Substitutions in an antibody Fv modelled against a bacterial virulence protein

The target was a bacterial virulence protein, with the sequence: MNRGVITISESGTVSIPTDTVWMTMQEIADMYNVFGCYVRKAVKAIFKDGILKEQGVRRHVRKNDRISYDVYSLELVIAVAFRINSIESRAFREFIMQAIIKKQTNRPKLVCLWSKNIMV

The starting Fv, numbered sequentially along its heavy (H:) and light (L:) chains, was: VH: QVQLQESGPELVKPGASVKISCKASGYTFTDYFMSWVKQSNGKSLEWIGIINPDDGDTNYNQKFKGKATLTVDQASSTAYMQLNSLTSEDSAVYYCVRNLPHRKSLEYWGQGTTLTVSS VL: DIVLTQSPSSIYASLGERVTLTCKASQDIEKGLNWFQQKPGKSPKTLIYRTSNLADGVPSRFSGGGSGQDYSLTISSLEFEDIGIYYCLQNYGDDLTFGGGTRLEIK

Co-folded model of the target and the binder:
Amino acid sequence: MNRGVITISESGTVSIPTDTVWMTMQEIADMYNVFGCYVRKAVKAIFKDGILKEQGVRRHVRKNDRISYDVYSLELVIAVAFRINSIESRAFREFIMQAIIKKQTNRPKLVCLWSKNIMV
Amino acid sequence: QVQLQESGPELVKPGASVKISCKASGYTFTDYFMSWVKQSNGKSLEWIGIINPDDGDTNYNQKFKGKATLTVDQASSTAYMQLNSLTSEDSAVYYCVRNLPHRKSLEYWGQGTTLTVSS
Amino acid sequence: DIVLTQSPSSIYASLGERVTLTCKASQDIEKGLNWFQQKPGKSPKTLIYRTSNLADGVPSRFSGGGSGQDYSLTISSLEFEDIGIYYCLQNYGDDLTFGGGTRLEIK
Repeated sequence: MNRGVITISESGTVSIPTDTVWMTMQEIADMYNVFGCYVRKAVKAIFKDGILKEQGVRRHVRKNDRISYDVYSLELVIAVAFRINSIESRAFREFIMQAIIKKQTNRPKLVCLWSKNIMV
Repeated sequence: QVQLQESGPELVKPGASVKISCKASGYTFTDYFMSWVKQSNGKSLEWIGIINPDDGDTNYNQKFKGKATLTVDQASSTAYMQLNSLTSEDSAVYYCVRNLPHRKSLEYWGQGTTLTVSS
Repeated sequence: DIVLTQSPSSIYASLGERVTLTCKASQDIEKGLNWFQQKPGKSPKTLIYRTSNLADGVPSRFSGGGSGQDYSLTISSLEFEDIGIYYCLQNYGDDLTFGGGTRLEIK
């Protein structure tokens, strides 16, 4: 399975993969630079609160007959960023906020030239 | 440079509580998580829990929930561990350990605090 | 909890000998394994993080390896200063856990 992994450098630079993001618990912990216990606590709380459905954001990957592991979607990775307080999780939250603001300012304006539609 | 100075040895009675301190110096206290480790009989090591000094967020080993409470005082760059309802099984050496998160490692250890619980 | 089983429990070896310690996890820990050395009367000291990375100031005669459930620490040529107890630690699970230790002595 080809899958994307997000990383955050020591300088705070976010590296976005070209493949669809699916990350293991360890990869999420590495991204946010915390021990796995913080990620597992966050994931447990996310599912308990009903914010995300586990079947929608968790996949089981079988690499071969001896090796299998769980991977989590980008939606789960983002949700974890808001439950962990590290330099890297804060950098990723800021990265997301900036991406949203940039998309808003680049959105083309639509102007209706026919008077049948009053501009709202 | 990096130094973790723990409080001195403690001799306490069963049923009491104790608060062990760990004063950090040589680095930015709030940038690194702090773990606590118990060493029994000079060999058996157990992770007690971890605290983020920036916001006080903790994670405890299930075995130590209710036994240990981790706190920090940012102003003095000091981490604390309180142990409650002491028994002879709590007699051990206790270490504070600075985590090195980018290496996923417990890299700088305090000198250890010997706790003796005796009637 | 993830259980780490270290073997052997004790090693008696000669100067210059190659020594290998093992640490077996009760489940796949995805290389989330560290090694520590505790010399007599001292605090533990980190040797290896993330299975194979030497900590600062650790001699190159130390090396680590493994994956999945099976991990090892090797000392390529034993020296007098290597006497002590060696512990593995996993940081993959909800609770961090240590192995029981391997005691290393010089003959």

All structures and binding effects described here came from computational prediction, and none was measured.

In the first step, L:Gly93→Trp in CDR-L3 lowered predicted affinity relative to the starting design, which remained the reference. The glycine had only grazed target Cys37, and the variant could not be placed reliably on the target. A bulky indole probably lacked room there.

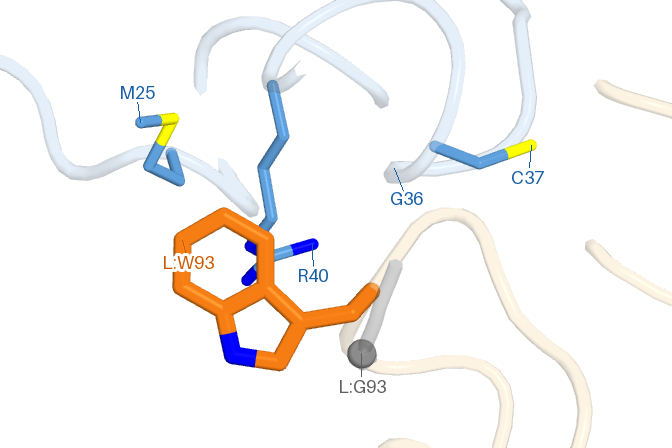
L:Gly93→Trp overlaid on the earlier pose near target Cys37 and Arg40, with the old side chain gray, the new one orange and target residues blue. Dashes in these pictures mark polar contacts in a single prediction; the discussion ignores those that don't recur across predictions.

H:Asn52→Leu in CDR-H2 was predicted to be harmful and was dropped. The asparagine had hydrogen-bonded to the backbone of target Asn85, which a leucine side chain cannot do. That may explain why no dependable complex emerged.

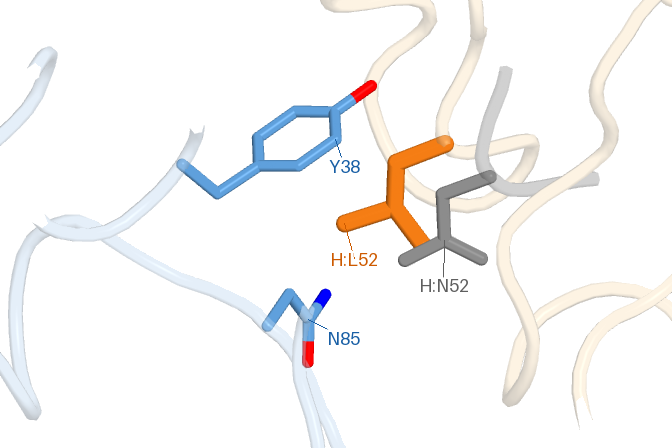
H:Asn52→Leu beside target Tyr38 and Asn85.

With L:Asn91→His in CDR-L3, computed binding stayed about level, and the reference was unchanged. Both side chains rested against target Phe35. H:Leu100 gained packing on that ring, while CDR-H2 lost hydrogen bonds to target Asn85 and a salt bridge to Arg90, so gains and losses may have cancelled.

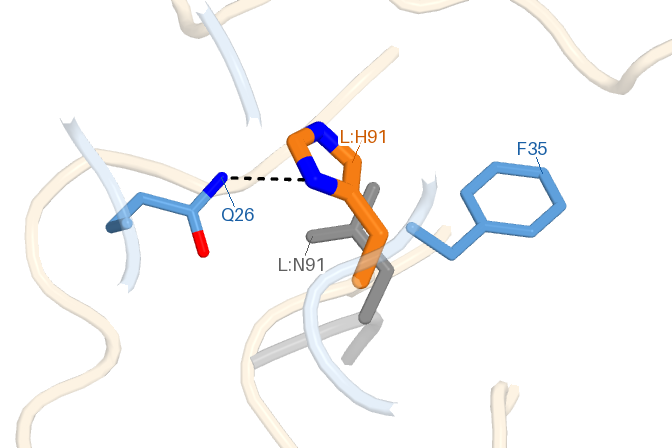
L:Asn91→His beside target Gln26 and Phe35.

H:His102→Lys in CDR-H3 raised predicted affinity, and this variant became the reference. The histidine had bonded through its backbone to target Asn33, a role that passed to H:Pro101. The lysine hydrogen-bonded to the backbone of target Ser9 and Glu10, packed on Glu10 and formed a salt bridge with Glu88. A long, positively charged side chain appeared to suit this acidic patch.

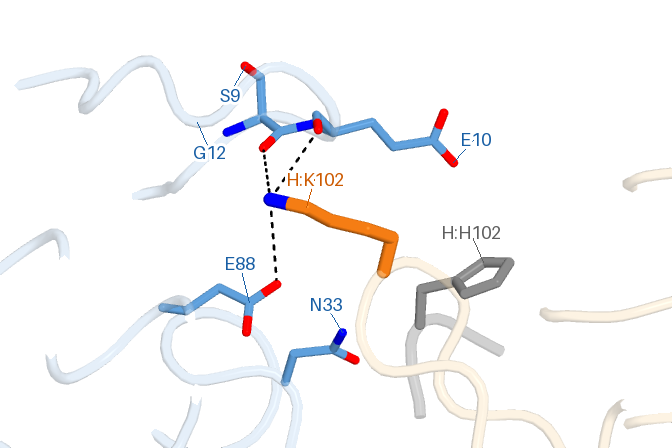
H:His102→Lys with target Ser9, Glu10, Asn33 and Glu88.

After H:Asn59→Thr in CDR-H2, the modelled interaction became much weaker, and the substitution was discarded. The asparagine had lain against target Cys37 and Tyr38; the variant's position on the target was uncertain. Threonine is also small and polar, so the fit may have depended on asparagine's particular shape.

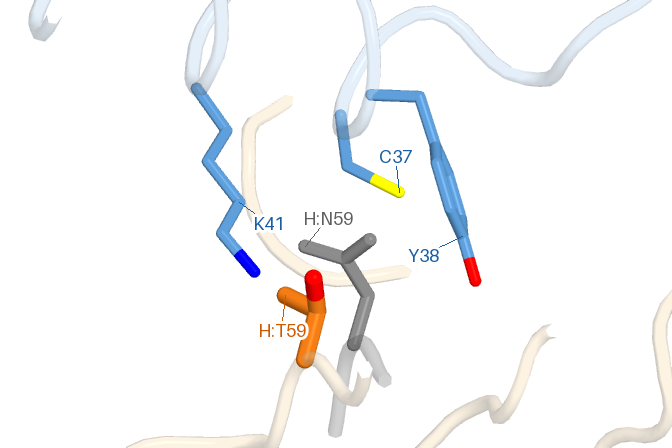
H:Asn59→Thr near target Cys37, Tyr38 and Lys41.

The next step combined H:Phe33→Asn, H:Asn59→Phe, L:Gly93→Gln and L:Leu96→Ile. Computed binding went down sharply, and none was kept. The original residues had lined the target stretch from Val34 to Arg40, with H:Phe33 on Val34 and Tyr38 and L:Leu96 on Phe35. Disturbing this snug surface was a plausible cause, but without a credible complex or a separate test of each substitution, none could be singled out.

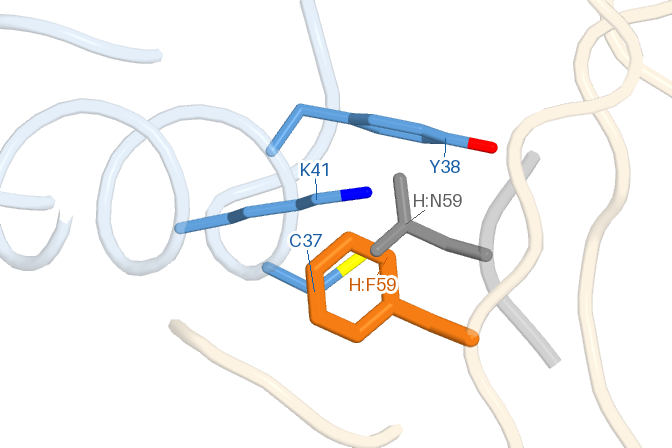
H:Asn59→Phe near target Cys37, Tyr38 and Lys41.

Together, H:Asp57→Glu, H:Asn59→Tyr, H:Lys102→Gly and L:Tyr92→Trp caused a large fall in predicted affinity and were rejected. No trustworthy binding arrangement was found. Glycine removed the amine that had paired with target Glu88, while the other substitutions enlarged side chains already touching target Tyr38, Lys41, Cys37 or Gln26. Their individual effects could not be separated.

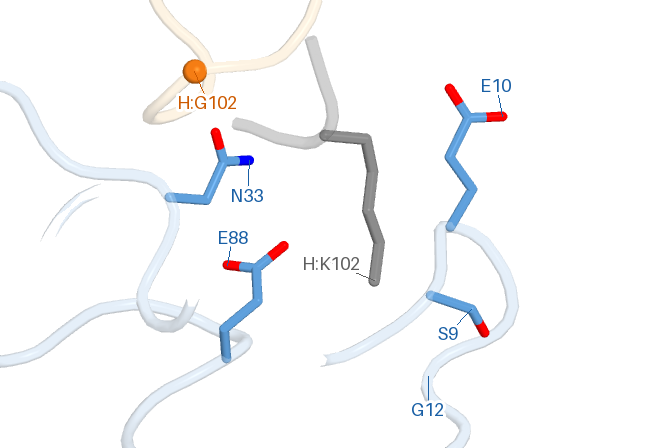
H:Lys102→Gly overlaid on the earlier pose near target Ser9, Glu10 and Glu88.

L:Tyr49→Leu, in the framework, was predicted to be very harmful and was set aside. The tyrosine had made no persistent contact with the target, so contacts did not explain the result or the variant's poorly defined placement. An indirect role in supporting nearby loops was possible.

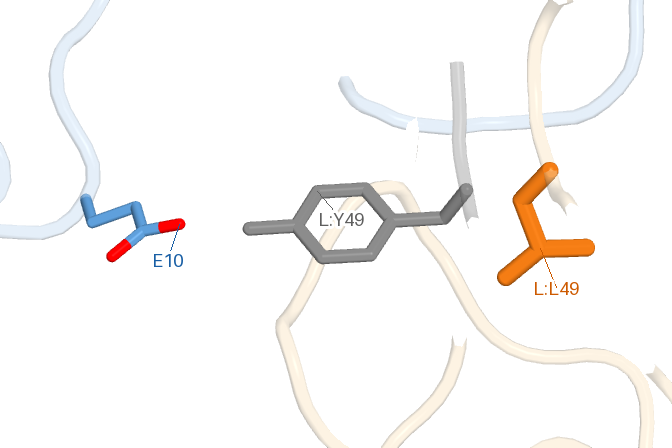
L:Tyr49→Leu with target Glu10.

Predicted affinity decreased steeply with H:Lys104→Ile in CDR-H3, so the lysine stayed. It had packed against target Asp30, Asn33 and Val34 and formed a salt bridge with Asp30. The variant yielded no convincing complex, probably because isoleucine offers neither the reach nor the charge to meet that carboxylate.

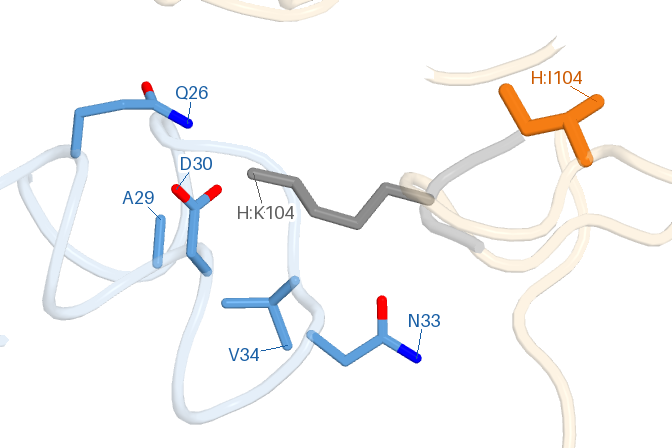
H:Lys104→Ile overlaid on the earlier pose near target Asp30, Asn33 and Val34.

H:Asp55→His in CDR-H2 made the modelled interaction far weaker and was not retained. The aspartate had packed against target Asn85 and hydrogen-bonded to it. The variant's contacts could not be established, but a larger ring without negative charge may have fitted poorly in place of the compact acceptor.

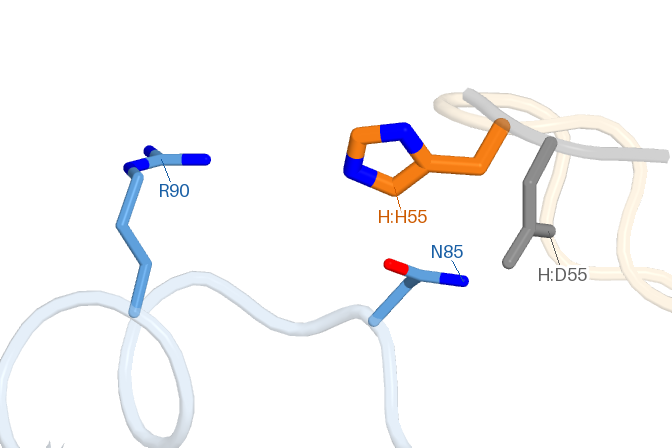
H:Asp55→His near target Asn85 and Arg90.

With L:Leu96→Phe in CDR-L3, computed binding went up greatly, giving a new reference. Leucine had touched target Phe35, whereas phenylalanine covered both Phe35 and Cys37. H:Phe33 also gained packing on Phe35, H:Lys102 formed a salt bridge with target Glu10, and H:Asn52 traded its bond to target Asn85 for a backbone hydrogen bond to Tyr38. The contacts of H:Asp31 with target Ile87 and H:Asp54 with target Arg90 were lost. Fuller aromatic packing around Phe35 apparently outweighed those peripheral losses.

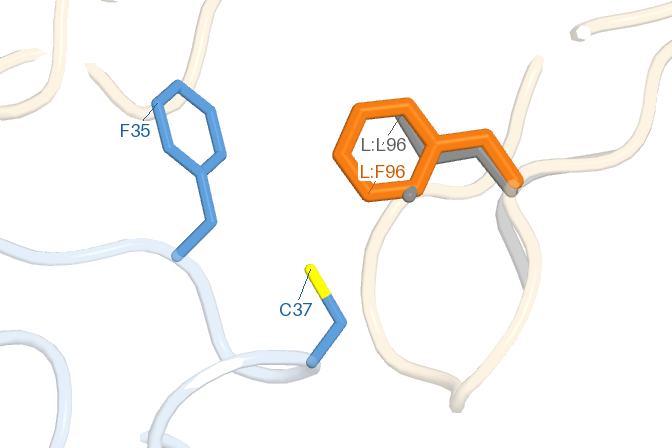
L:Leu96→Phe with target Phe35 and Cys37, the old binder overlaid on the new pose.

H:Phe33→Arg in CDR-H1 sent predicted affinity far down and was abandoned. The phenylalanine had nestled against target Val34, Phe35 and Tyr38. The variant did not dock reliably, consistent with the cost of replacing a ring with a flexible, charged side chain in a largely nonpolar site.

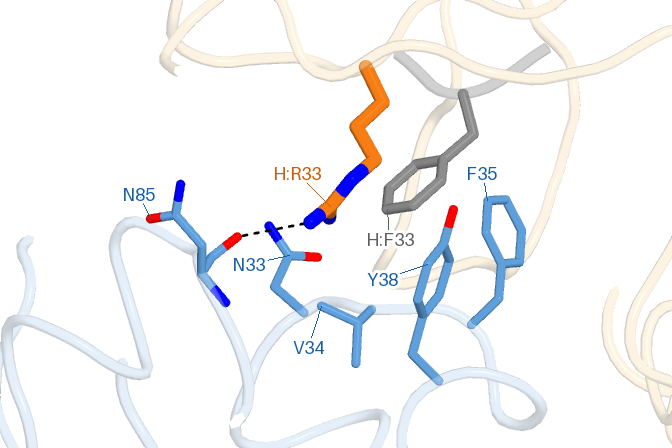
H:Phe33→Arg near target Val34, Phe35 and Tyr38.

H:Asp57→Met in CDR-H2 was predicted to be strongly harmful, leaving the reference as it was. The aspartate had packed on target Tyr38, hydrogen-bonded to it through the backbone and formed a salt bridge with target Lys41. Methionine is longer and cannot supply that charge pairing, which may be why the complex was left unresolved.

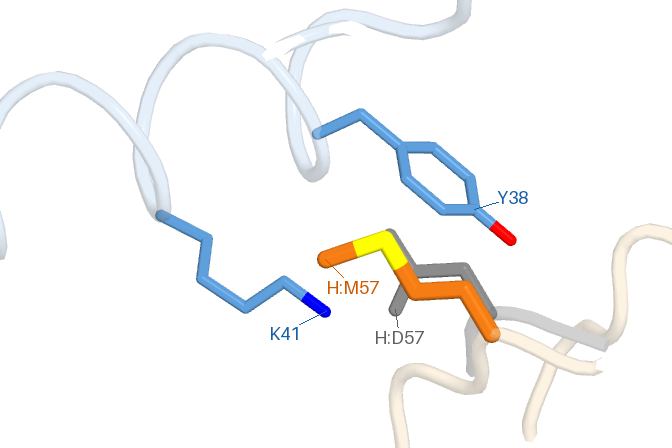
H:Asp57→Met overlaid on the earlier pose near target Tyr38 and Lys41.

The combination of H:Leu100→Asn, L:Gly32→Ala, L:Asn91→His and L:Tyr92→Gly increased predicted affinity, and all were carried into the new reference. L:Ala32 packed on target Gln26, which glycine had only brushed, and L:His91 firmed up a marginal contact with target Phe35. H:Asn100, like the leucine, scarcely reached Phe35. L:Gly92 gave up the tyrosine's side-chain contacts with target Gln26 and Arg40 but kept the backbone hydrogen bond to Arg40.

Elsewhere, H:Lys104 gained a hydrogen bond to the backbone of target Ala29, and L:Gln69 met target Arg66. CDR-H3 lost contacts with target Asn33, and L:Asp94 stopped packing on Arg40. Removing the tyrosine may have let the light chain settle closer, but no single substitution could be credited; L:His91 alone had been neutral in the starting design.

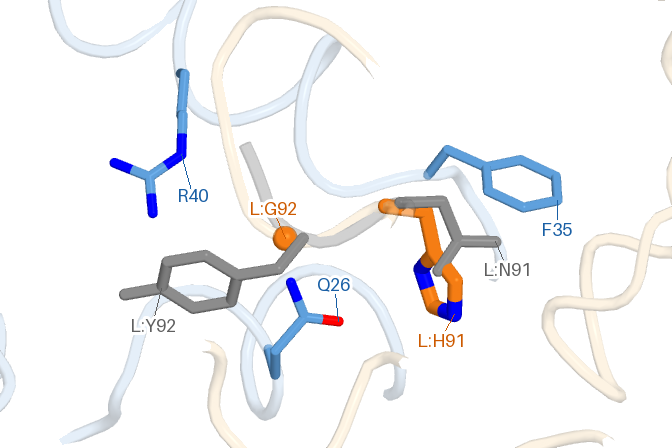
L:Tyr92→Gly and L:Asn91→His with target Gln26, Phe35 and Arg40.

H:Phe33→Tyr was predicted to be harmless but brought no clear gain, so phenylalanine remained. The tyrosine kept the packing on target Phe35 and Tyr38 and lost that on Val34, while H:Lys102 picked up a contact with target Asn33. Set beside the arginine result, this suggested that the aromatic ring was what mattered.

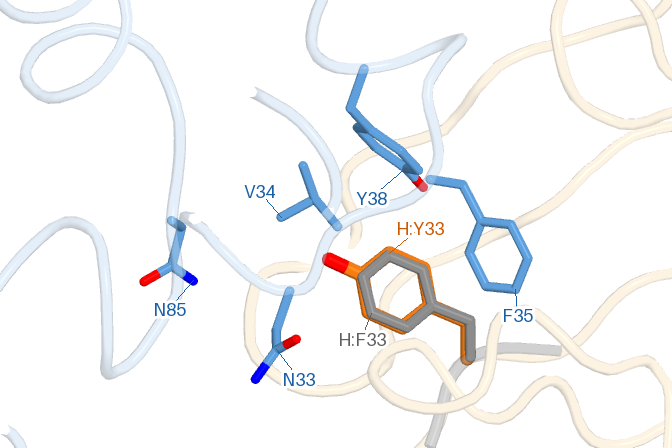
H:Phe33→Tyr near target Val34, Phe35 and Tyr38.

When H:Asn52→Leu, H:Asp57→Gly, L:Asp28→Pro and L:Gly92→His were made together, computed binding went down markedly, and the set was rejected. The variant had no well-supported placement. The replaced residues had hydrogen-bonded to target Tyr38, Ser68 and Arg40, and H:Asp57 had paired with target Lys41. Losing polar anchors on both chains was a likely cause, though only H:Leu52 had been tested alone, when it weakened the modelled interaction.

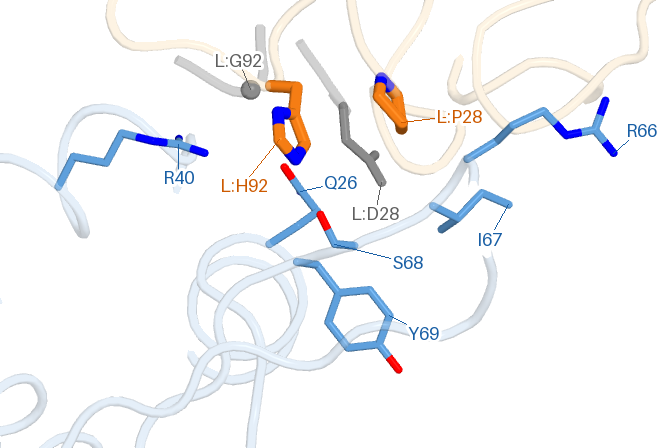
L:Gly92→His and L:Asp28→Pro near target Gln26, Arg40 and Ser68.

The best design carried H:Leu100→Asn, H:His102→Lys, L:Gly32→Ala, L:Asn91→His, L:Tyr92→Gly and L:Leu96→Phe. Its interface was modelled with confidence, and its predicted affinity was far above that of the start. Its sequence was: VH: QVQLQESGPELVKPGASVKISCKASGYTFTDYFMSWVKQSNGKSLEWIGIINPDDGDTNYNQKFKGKATLTVDQASSTAYMQLNSLTSEDSAVYYCVRNNPKRKSLEYWGQGTTLTVSS VL: DIVLTQSPSSIYASLGERVTLTCKASQDIEKALNWFQQKPGKSPKTLIYRTSNLADGVPSRFSGGGSGQDYSLTISSLEFEDIGIYYCLQHGGDDFTFGGGTRLEIK

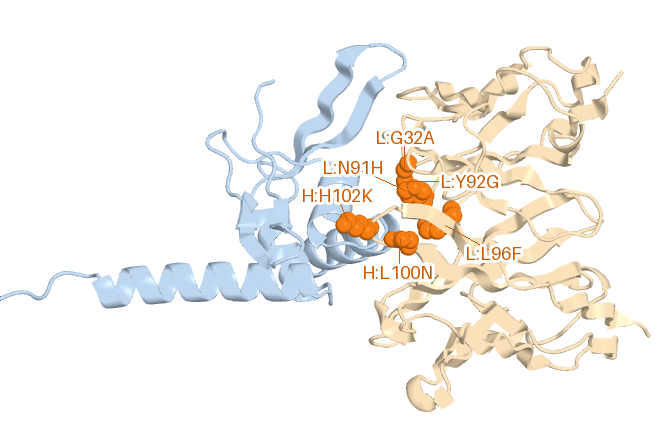
The whole final complex, with the target pale blue, the binder pale orange and side chains that differ from the start as orange spheres.

Overall, the predictions favored an aromatic core against target Phe35, Cys37 and Tyr38, with phenylalanine at L:96 and phenylalanine or tyrosine at H:33, supported by H:Ile50 and L:His91. Around it, they favored complementary charges: H:Lys102 and H:Lys104 facing target Glu10 and Asp30, and H:Asp57 facing target Lys41. L:Arg50, L:Asp70 and L:Asp94 also paired with target Asp30, Arg66 and Lys44, respectively, but were never varied. Compact polar side chains were preferred at H:52, H:55 and H:59, and the best design had small residues at L:32, L:92 and L:93. The predictions argued against placing a charge in the aromatic core, replacing salt-bridging residues with hydrophobic ones, adding bulk at L:93, and assuming that a residue without steady target contact, such as L:Tyr49, was free to change.